What a helical minibinder needs against ribosomal protein S7

What are we trying to bind? The target is 30S ribosomal protein S7 from the TACK group of archaea, a protein of the small ribosomal subunit; the chain used here may be only one domain of it.

Target sequence: MVRAVEYSAPNEDTTRIVYGGTVYHVSVDVSPLRRVDLALRFIADGVKEATFSNPKAIEEYLAEHLIMAADNNPNAPSVKKKNELERIAQASR

The binder is a 67-residue minibinder that places two helices against the target.

Starting binder sequence: PYEEALEIVKDVLEAVLKLFKDIRKKIDKAFGGKPSSETKIKINKILFGIFLTALRKARKRAREILG

Modelled complex:
């Protein structure tokens, strides 16, 4: 369970900064509070999409999602989104 | 402090799973185990609202710990 949240939380993200009137997109470390916030958001978004047009029980999906996320499985929507953000952050270096 | 915040989130997620299983049992009993697919989707939407409320509380508690 704790690993599910940890693997859903990105360690790096991008931000927009301005130097000398020019806008740059740079990679930044994600604060502990923001990691928790993003992990919960990614999990909630995955649950919403999986259950709002599907009669599958939300508790079954949530349990299955958390199991996949604890294994760092990219089929878990939260892990997939985390990996996408980290890839973009690496590319923005 | 980060590990403590993660434990709070874990406890909330486990509590939500247990609560939803209990609610689903009551719903299955009321519908004789055969709610329509549309009814199941409506139930999912209601339970998702409860889920968001639980996550908001978990985030608030984590914020208090992490500063």

Where does it sit? The site is mostly greasy, with charges around it. Target residues M1, V2 and V5 lie at one end, P32, L33, V36 and L40 along one side, and A44, V47, I58, L62 and L66 further along. A loop from F52 to A57 adds exposed backbone, while E6, D37 and E59 supply negative charge. Binder helix 1 runs over M1, V2, V5 and the I58 to L66 stretch; binder helix 2 covers the loop, A44, V47 and L33. Every structure and every verdict below is a prediction model's opinion of the interface, not a laboratory measurement.

What happens if the first mutant carries Y2F, near the start of helix 1, and K42E, on helix 2?

Result: it ranks better and becomes the parent. Y2 packs against target P32; F2 keeps that contact and adds R35 and V36. Residue 42 has no steady target contact before or after. Losing the polar hydroxyl probably suits this largely nonpolar spot, though the two mutations are not separated.

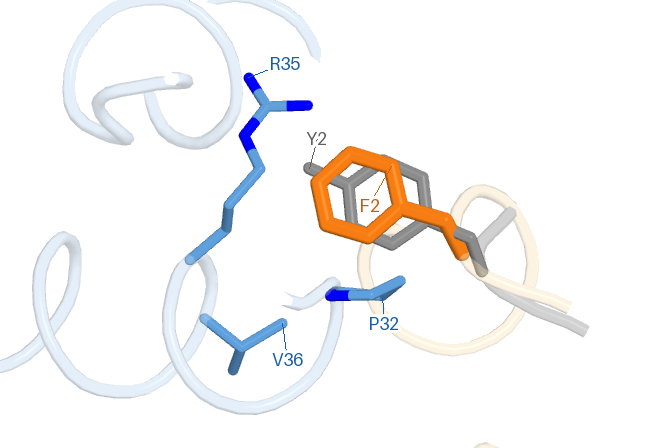
Y2F near target residues P32, R35 and V36, with the old side chain gray, the new one orange and the target blue. The close-ups each come from a single predicted structure, whose polar contacts are dashed; some don't hold up in repeat predictions, and the text doesn't count them.

Can L13 on helix 1 become larger, as L13F, while R24T and K45D remove two positive charges?

Result: this mutant ranks worse, and the parent stays. F13 does reach more of the target, touching V5, L40 and I43 as well as L66. But T24 loses the salt bridge R24 makes with E59, keeping a hydrogen bond, and D45 loses K45's packing on F52. The lost charge pairing is a likely contributor, but no single mutation can be blamed.

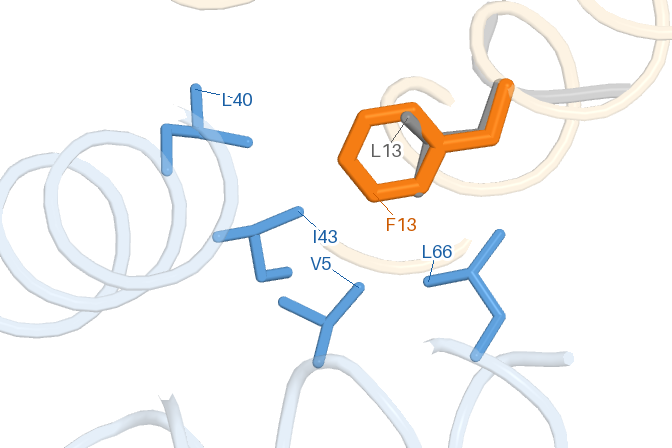
L13F beside target residues V5, L40, I43 and L66.

Suppose three greasy positions are trimmed or made polar: F2V, L6Q and L55V. Does the interface tolerate it?

Result: the modelled interaction gets weaker, so the parent is unchanged. V2 keeps P32 but loses R35 and V36. L6 packs on V2, V5 and E6, whereas Q6 holds no steady contact. V55 still packs on L40. A polar glutamine in place of leucine probably fits poorly beside two valines, but the three mutations share the outcome.

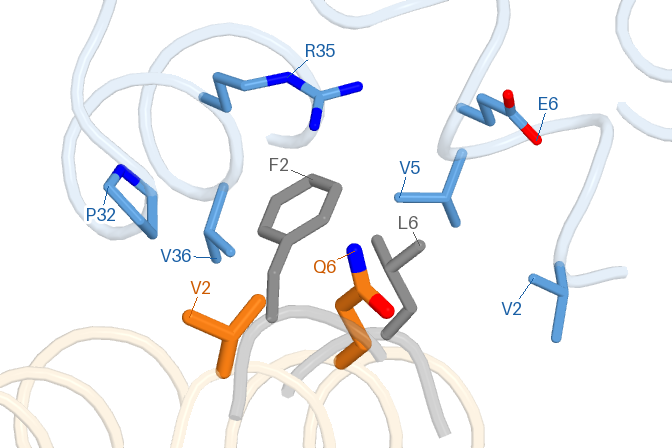
F2V and L6Q, with target residues V2, V5, E6, P32, R35 and V36.

What if a charge enters the middle of helix 1 as L17R, while F51Y adds a hydroxyl on helix 2?

Result: the mutant ranks lower and is set aside. R17 still packs on E59 and A63 but gives up L62, and Y51 keeps all of F51's partners: A44, V47 and L62. The contacts point more toward position 17, where a charged side chain is probably a poor match for L62, yet the pairing leaves this unproven.

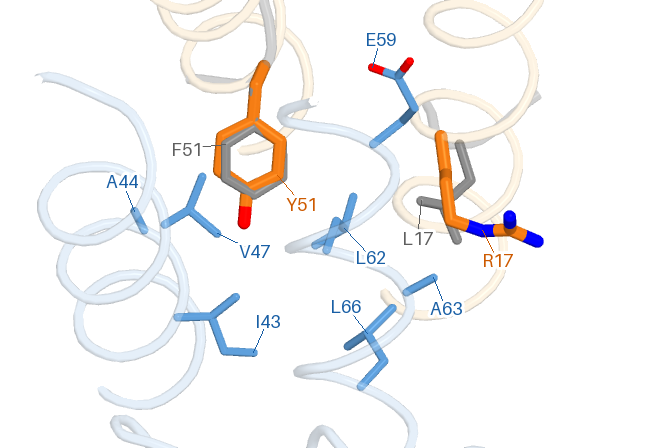
L17R and F51Y near target residues I43, A44, V47, E59, L62, A63 and L66.

Now put an acid at position 13, L13E, and a polar side chain at 55, L55N. What should we expect?

Result: this mutant ranks far worse, and the parent holds. In the parent, L13 packs on L66 and L55 only grazes L40 and A44. The mutant's predicted placement is too uncertain for its contacts to be read. A negative charge in a nonpolar patch is a plausible cause, although L55N changes at the same time.

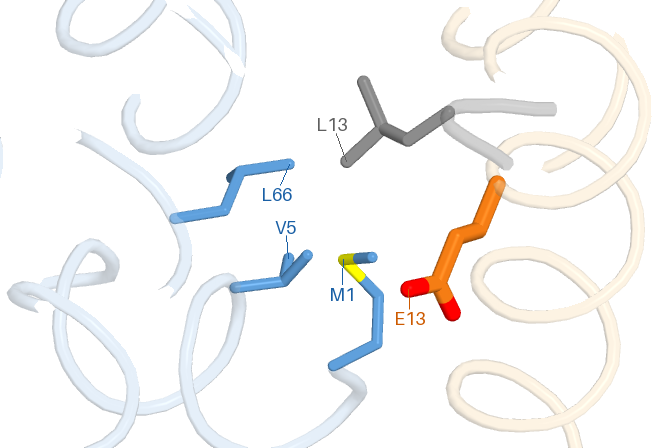
L13E near target residues M1, V5 and L66, with the mutant laid onto the earlier design's pose.

Does an aromatic ring help at the edge of helix 1? This mutant pairs K21Y with L55M.

Result: it ranks level with the parent, which is kept. Y21 packs on E59, which K21 only brushes, and M55 makes no more than light contact with L40. N44 gains I58 while F51 loses V47. Small gains and losses may simply offset one another.

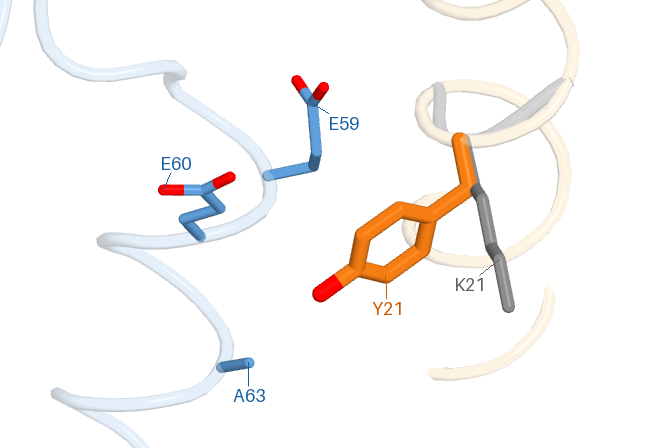
K21Y near target residues E59, E60 and A63.

Is the ring of F51 necessary? Try F51L on helix 2, together with E64V.

Result: the pair is predicted to be harmless, with no real change in rank, and the parent stays. L51 loses A44 and touches V47 and L62 only lightly, where F51 packs on all three. Residue 64 has no steady target contact either way. The smaller side chain is still nonpolar, which may be why the loss is tolerated.

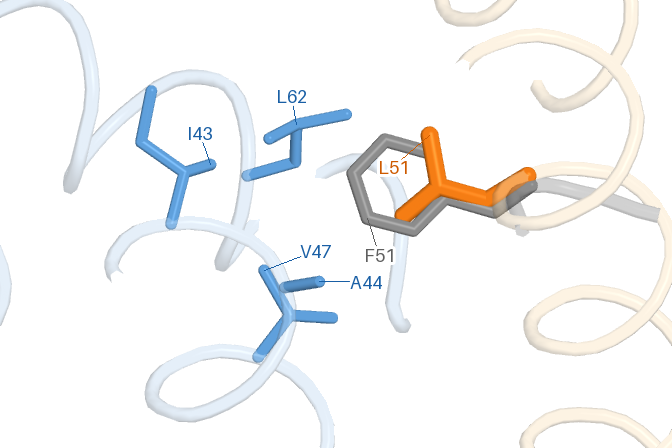
F51L near target residues I43, A44, V47 and L62.

What does E14I do by itself, on helix 1 beside the target's first residue?

Result: nothing much; the mutant ranks about even with the parent and is not carried forward. Both E14 and I14 pack on M1. Isoleucine is a natural nonpolar neighbour for methionine, but the contact was already there, which fits the flat outcome.

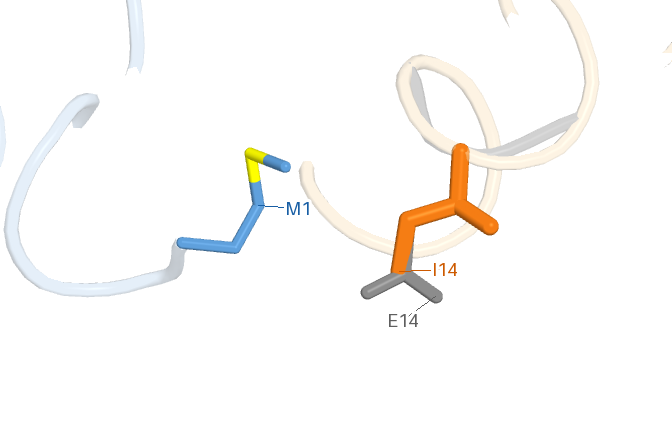
E14I beside target residue M1.

And if E14I and F51L are combined?

Result: again the mutant is predicted to be harmless rather than helpful, so the parent remains. I14 touches M1 only lightly here, L51 again loses A44 and thins its contact with V47 and L62, and K21 gains packing on E59. Neither the benefits nor the costs appear to add up to much.

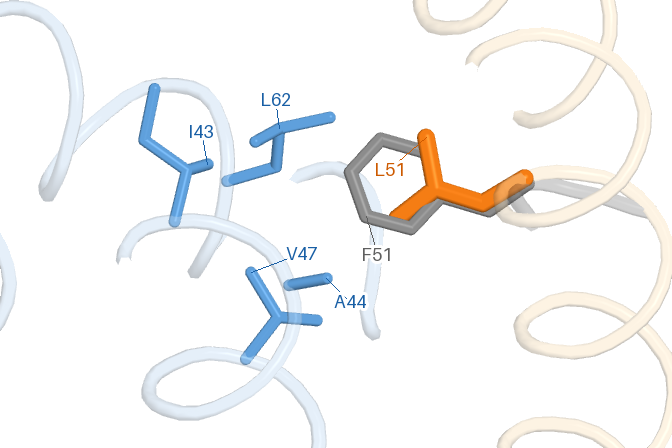
F51L, from the mutant that also carries E14I, near target residues I43, A44, V47 and L62.

What if helix 1 loses a charge through K10A and a ring through F20M, while helix 2 takes K60R?

Result: this mutant is predicted to improve binding, and it becomes the parent. A10 still packs on M1 and V2, as K10 did. M20 keeps E59 but gives up I58, which N44 now picks up; K21 gains E59, and L13 trades L66 for M1. Residue 60 touches nothing steadily. A small nonpolar alanine probably suits M1 and V2 better than a charged lysine, though the three mutations are untested alone.

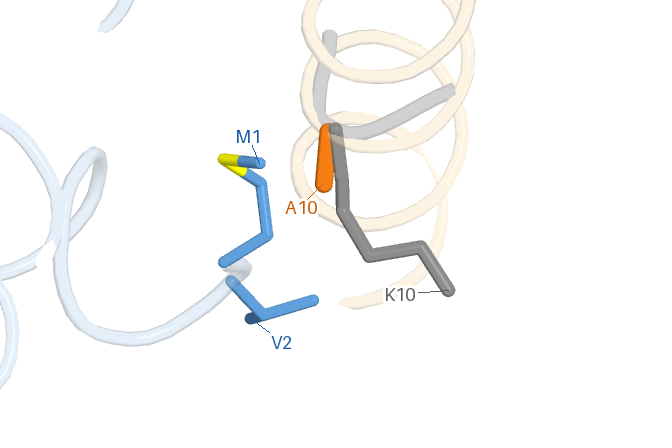
K10A near target residues M1 and V2.

E14I and L55M have appeared before. What happens when both join S37E, at the start of helix 2?

Result: the mutant ranks higher and is the new parent. I14 now packs on M1, which E14 only brushes in this parent, and M55 packs firmly on L40. E37 keeps S37's contact with P55. More nonpolar contact at M1 and L40 may help, but E14I alone was neutral in an earlier parent, so the credit belongs to the set.

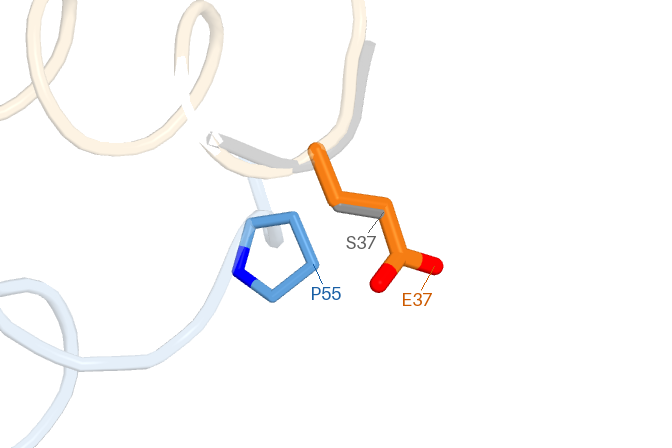
S37E beside target residue P55.

Can the interface bear L13E, F48I and R63E together?

Result: no, the modelled interaction gets much weaker, and the parent is retained. F48 packs on A44, V47, K48, F52 and I58; I48 keeps only K48 and I58. E13 sits against L66 instead of M1, E63 stays on L33, and N44 loses its contacts with T51. Shrinking a large aromatic side chain and placing an acid among nonpolar residues are both likely costs, in unknown proportion.

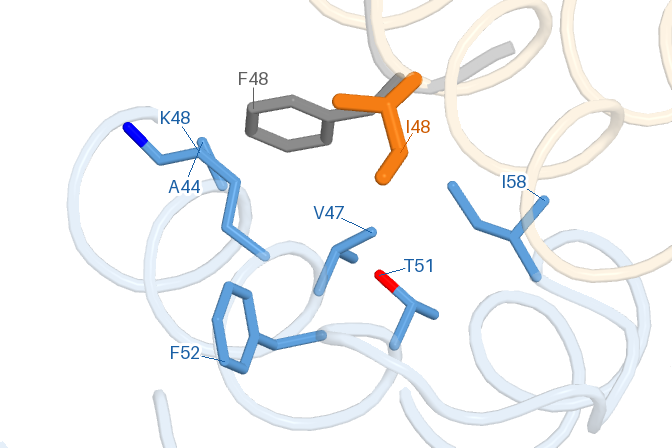
F48I near target residues A44, V47, K48, T51, F52 and I58.

Would branched aliphatic side chains serve at the outer ends of the helices, as F2I and R63V?

Result: this mutant is predicted to impair binding, so the parent stands. I2 holds P32 but loses R35, while V63 still packs on L33. Elsewhere, L13 loses M1 and K21 loses E59. The smaller residue at position 2 probably covers less of the target, though R63V may also matter.

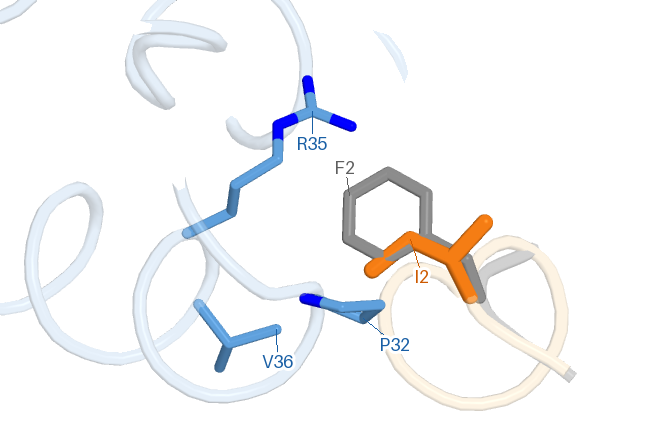
F2I near target residues P32, R35 and V36.

What if helix 1 gets two large rings, L6F and I14W, while helix 2 loses an amide through N44S?

Result: the mutant ranks far worse and is dropped. F6 swaps V2 for R35 and V36, and W14 adds L66 to M1. N44's side chain hydrogen-bonds to the backbone of T51, N54, K56 and I58; S44 keeps only packing on I58. Losing those polar links is a likely part of the damage, but not an isolated one.

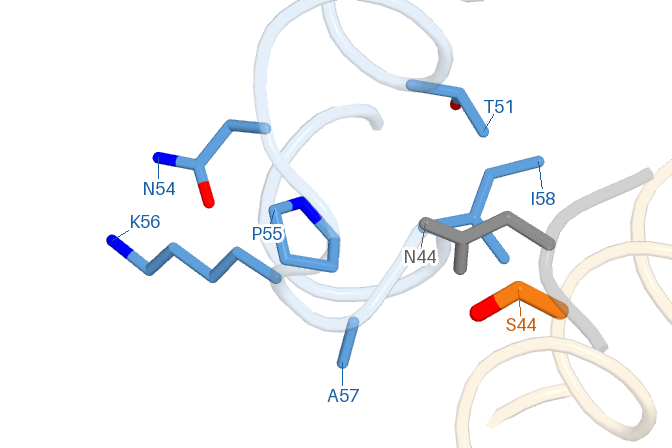
N44S near target residues T51, N54, P55, K56, A57 and I58.

Can the very last residue matter? Here the only mutation is G67Q.

Result: it ranks better and becomes the parent. Neither G67 nor Q67 has a steady target contact, so the contacts do not explain the gain.

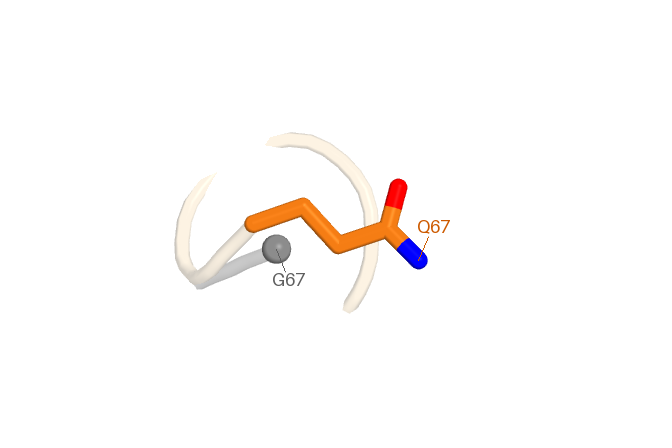
G67Q at the end of the binder, with no target residue close enough to be drawn.

What about L17M on helix 1, with A58I and L66P on helix 2?

Result: this mutant ranks far lower, and the parent is kept. M17 packs on L62, A63 and L66 but loses E59, and I58 gains L40. P66 loses both of L66's contacts, P32 and L33. Proline tends to disrupt helices, so L66P is a reasonable suspect, not a proven culprit.

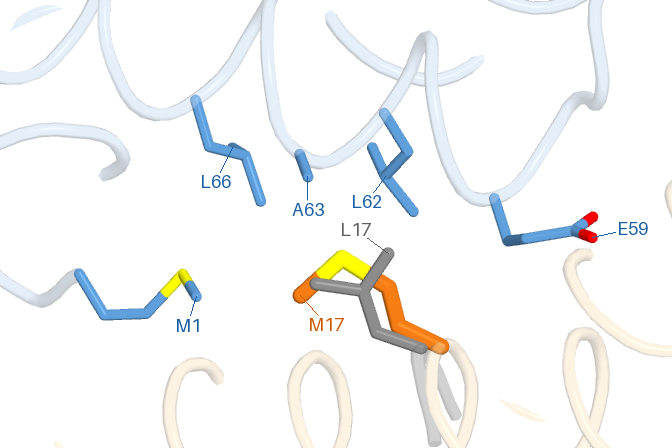
L17M near target residues M1, E59, L62, A63 and L66.

Which design leads overall? It is the G67Q mutant, which also carries Y2F, K10A, E14I, F20M, S37E, K42E, L55M and K60R. It ranks far better than the start, with a confidently predicted interface.

Final binder sequence: PFEEALEIVADVLIAVLKLMKDIRKKIDKAFGGKPSEETKIEINKILFGIFLTAMRKARRRAREILQ

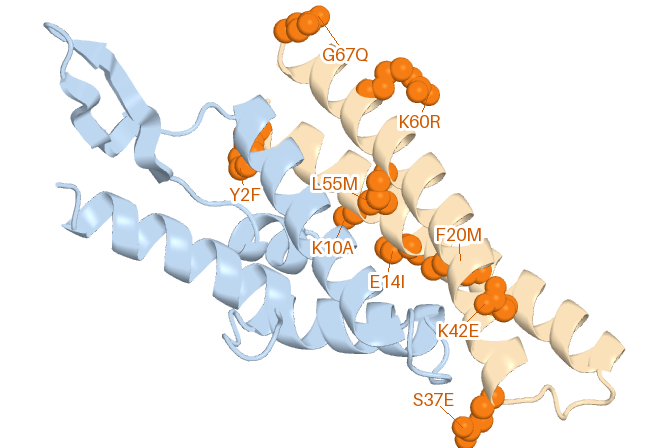
The whole final complex, with the target pale blue, the binder pale orange and side chains that differ from the start shown as orange spheres.

So what does this target want from a binder? The predictions favor a nonpolar face on helix 1. Phenylalanine at position 2 suits P32 and R35; valine and isoleucine there both appear in lower-ranked mutants. Leucine at 6, 13 and 17 serves V2, V5, M1, L66 and L62. Glutamine at 6, glutamate at 13 and arginine at 17 all sit in mutants that rank worse, and larger rings at 6 or 13 bring no demonstrated benefit.

On helix 2, F48 fills the pocket around A44, V47 and I58, and N44 ties the side chain to the loop's backbone; keeping both looks prudent. Position 51 is more forgiving, since leucine is harmless in two mutants. Position 55 accepts methionine, while valine and asparagine appear only in poorer company. At the end, L66 covers P32 and L33, and proline there is best avoided.

Charge belongs at the rim: R24 pairs with E59, and R59 pairs with D37. Most of these lessons come from mutations made together, so they are leads to test one at a time. Only E14I, neutral, and G67Q, favorable but unexplained, were tried alone.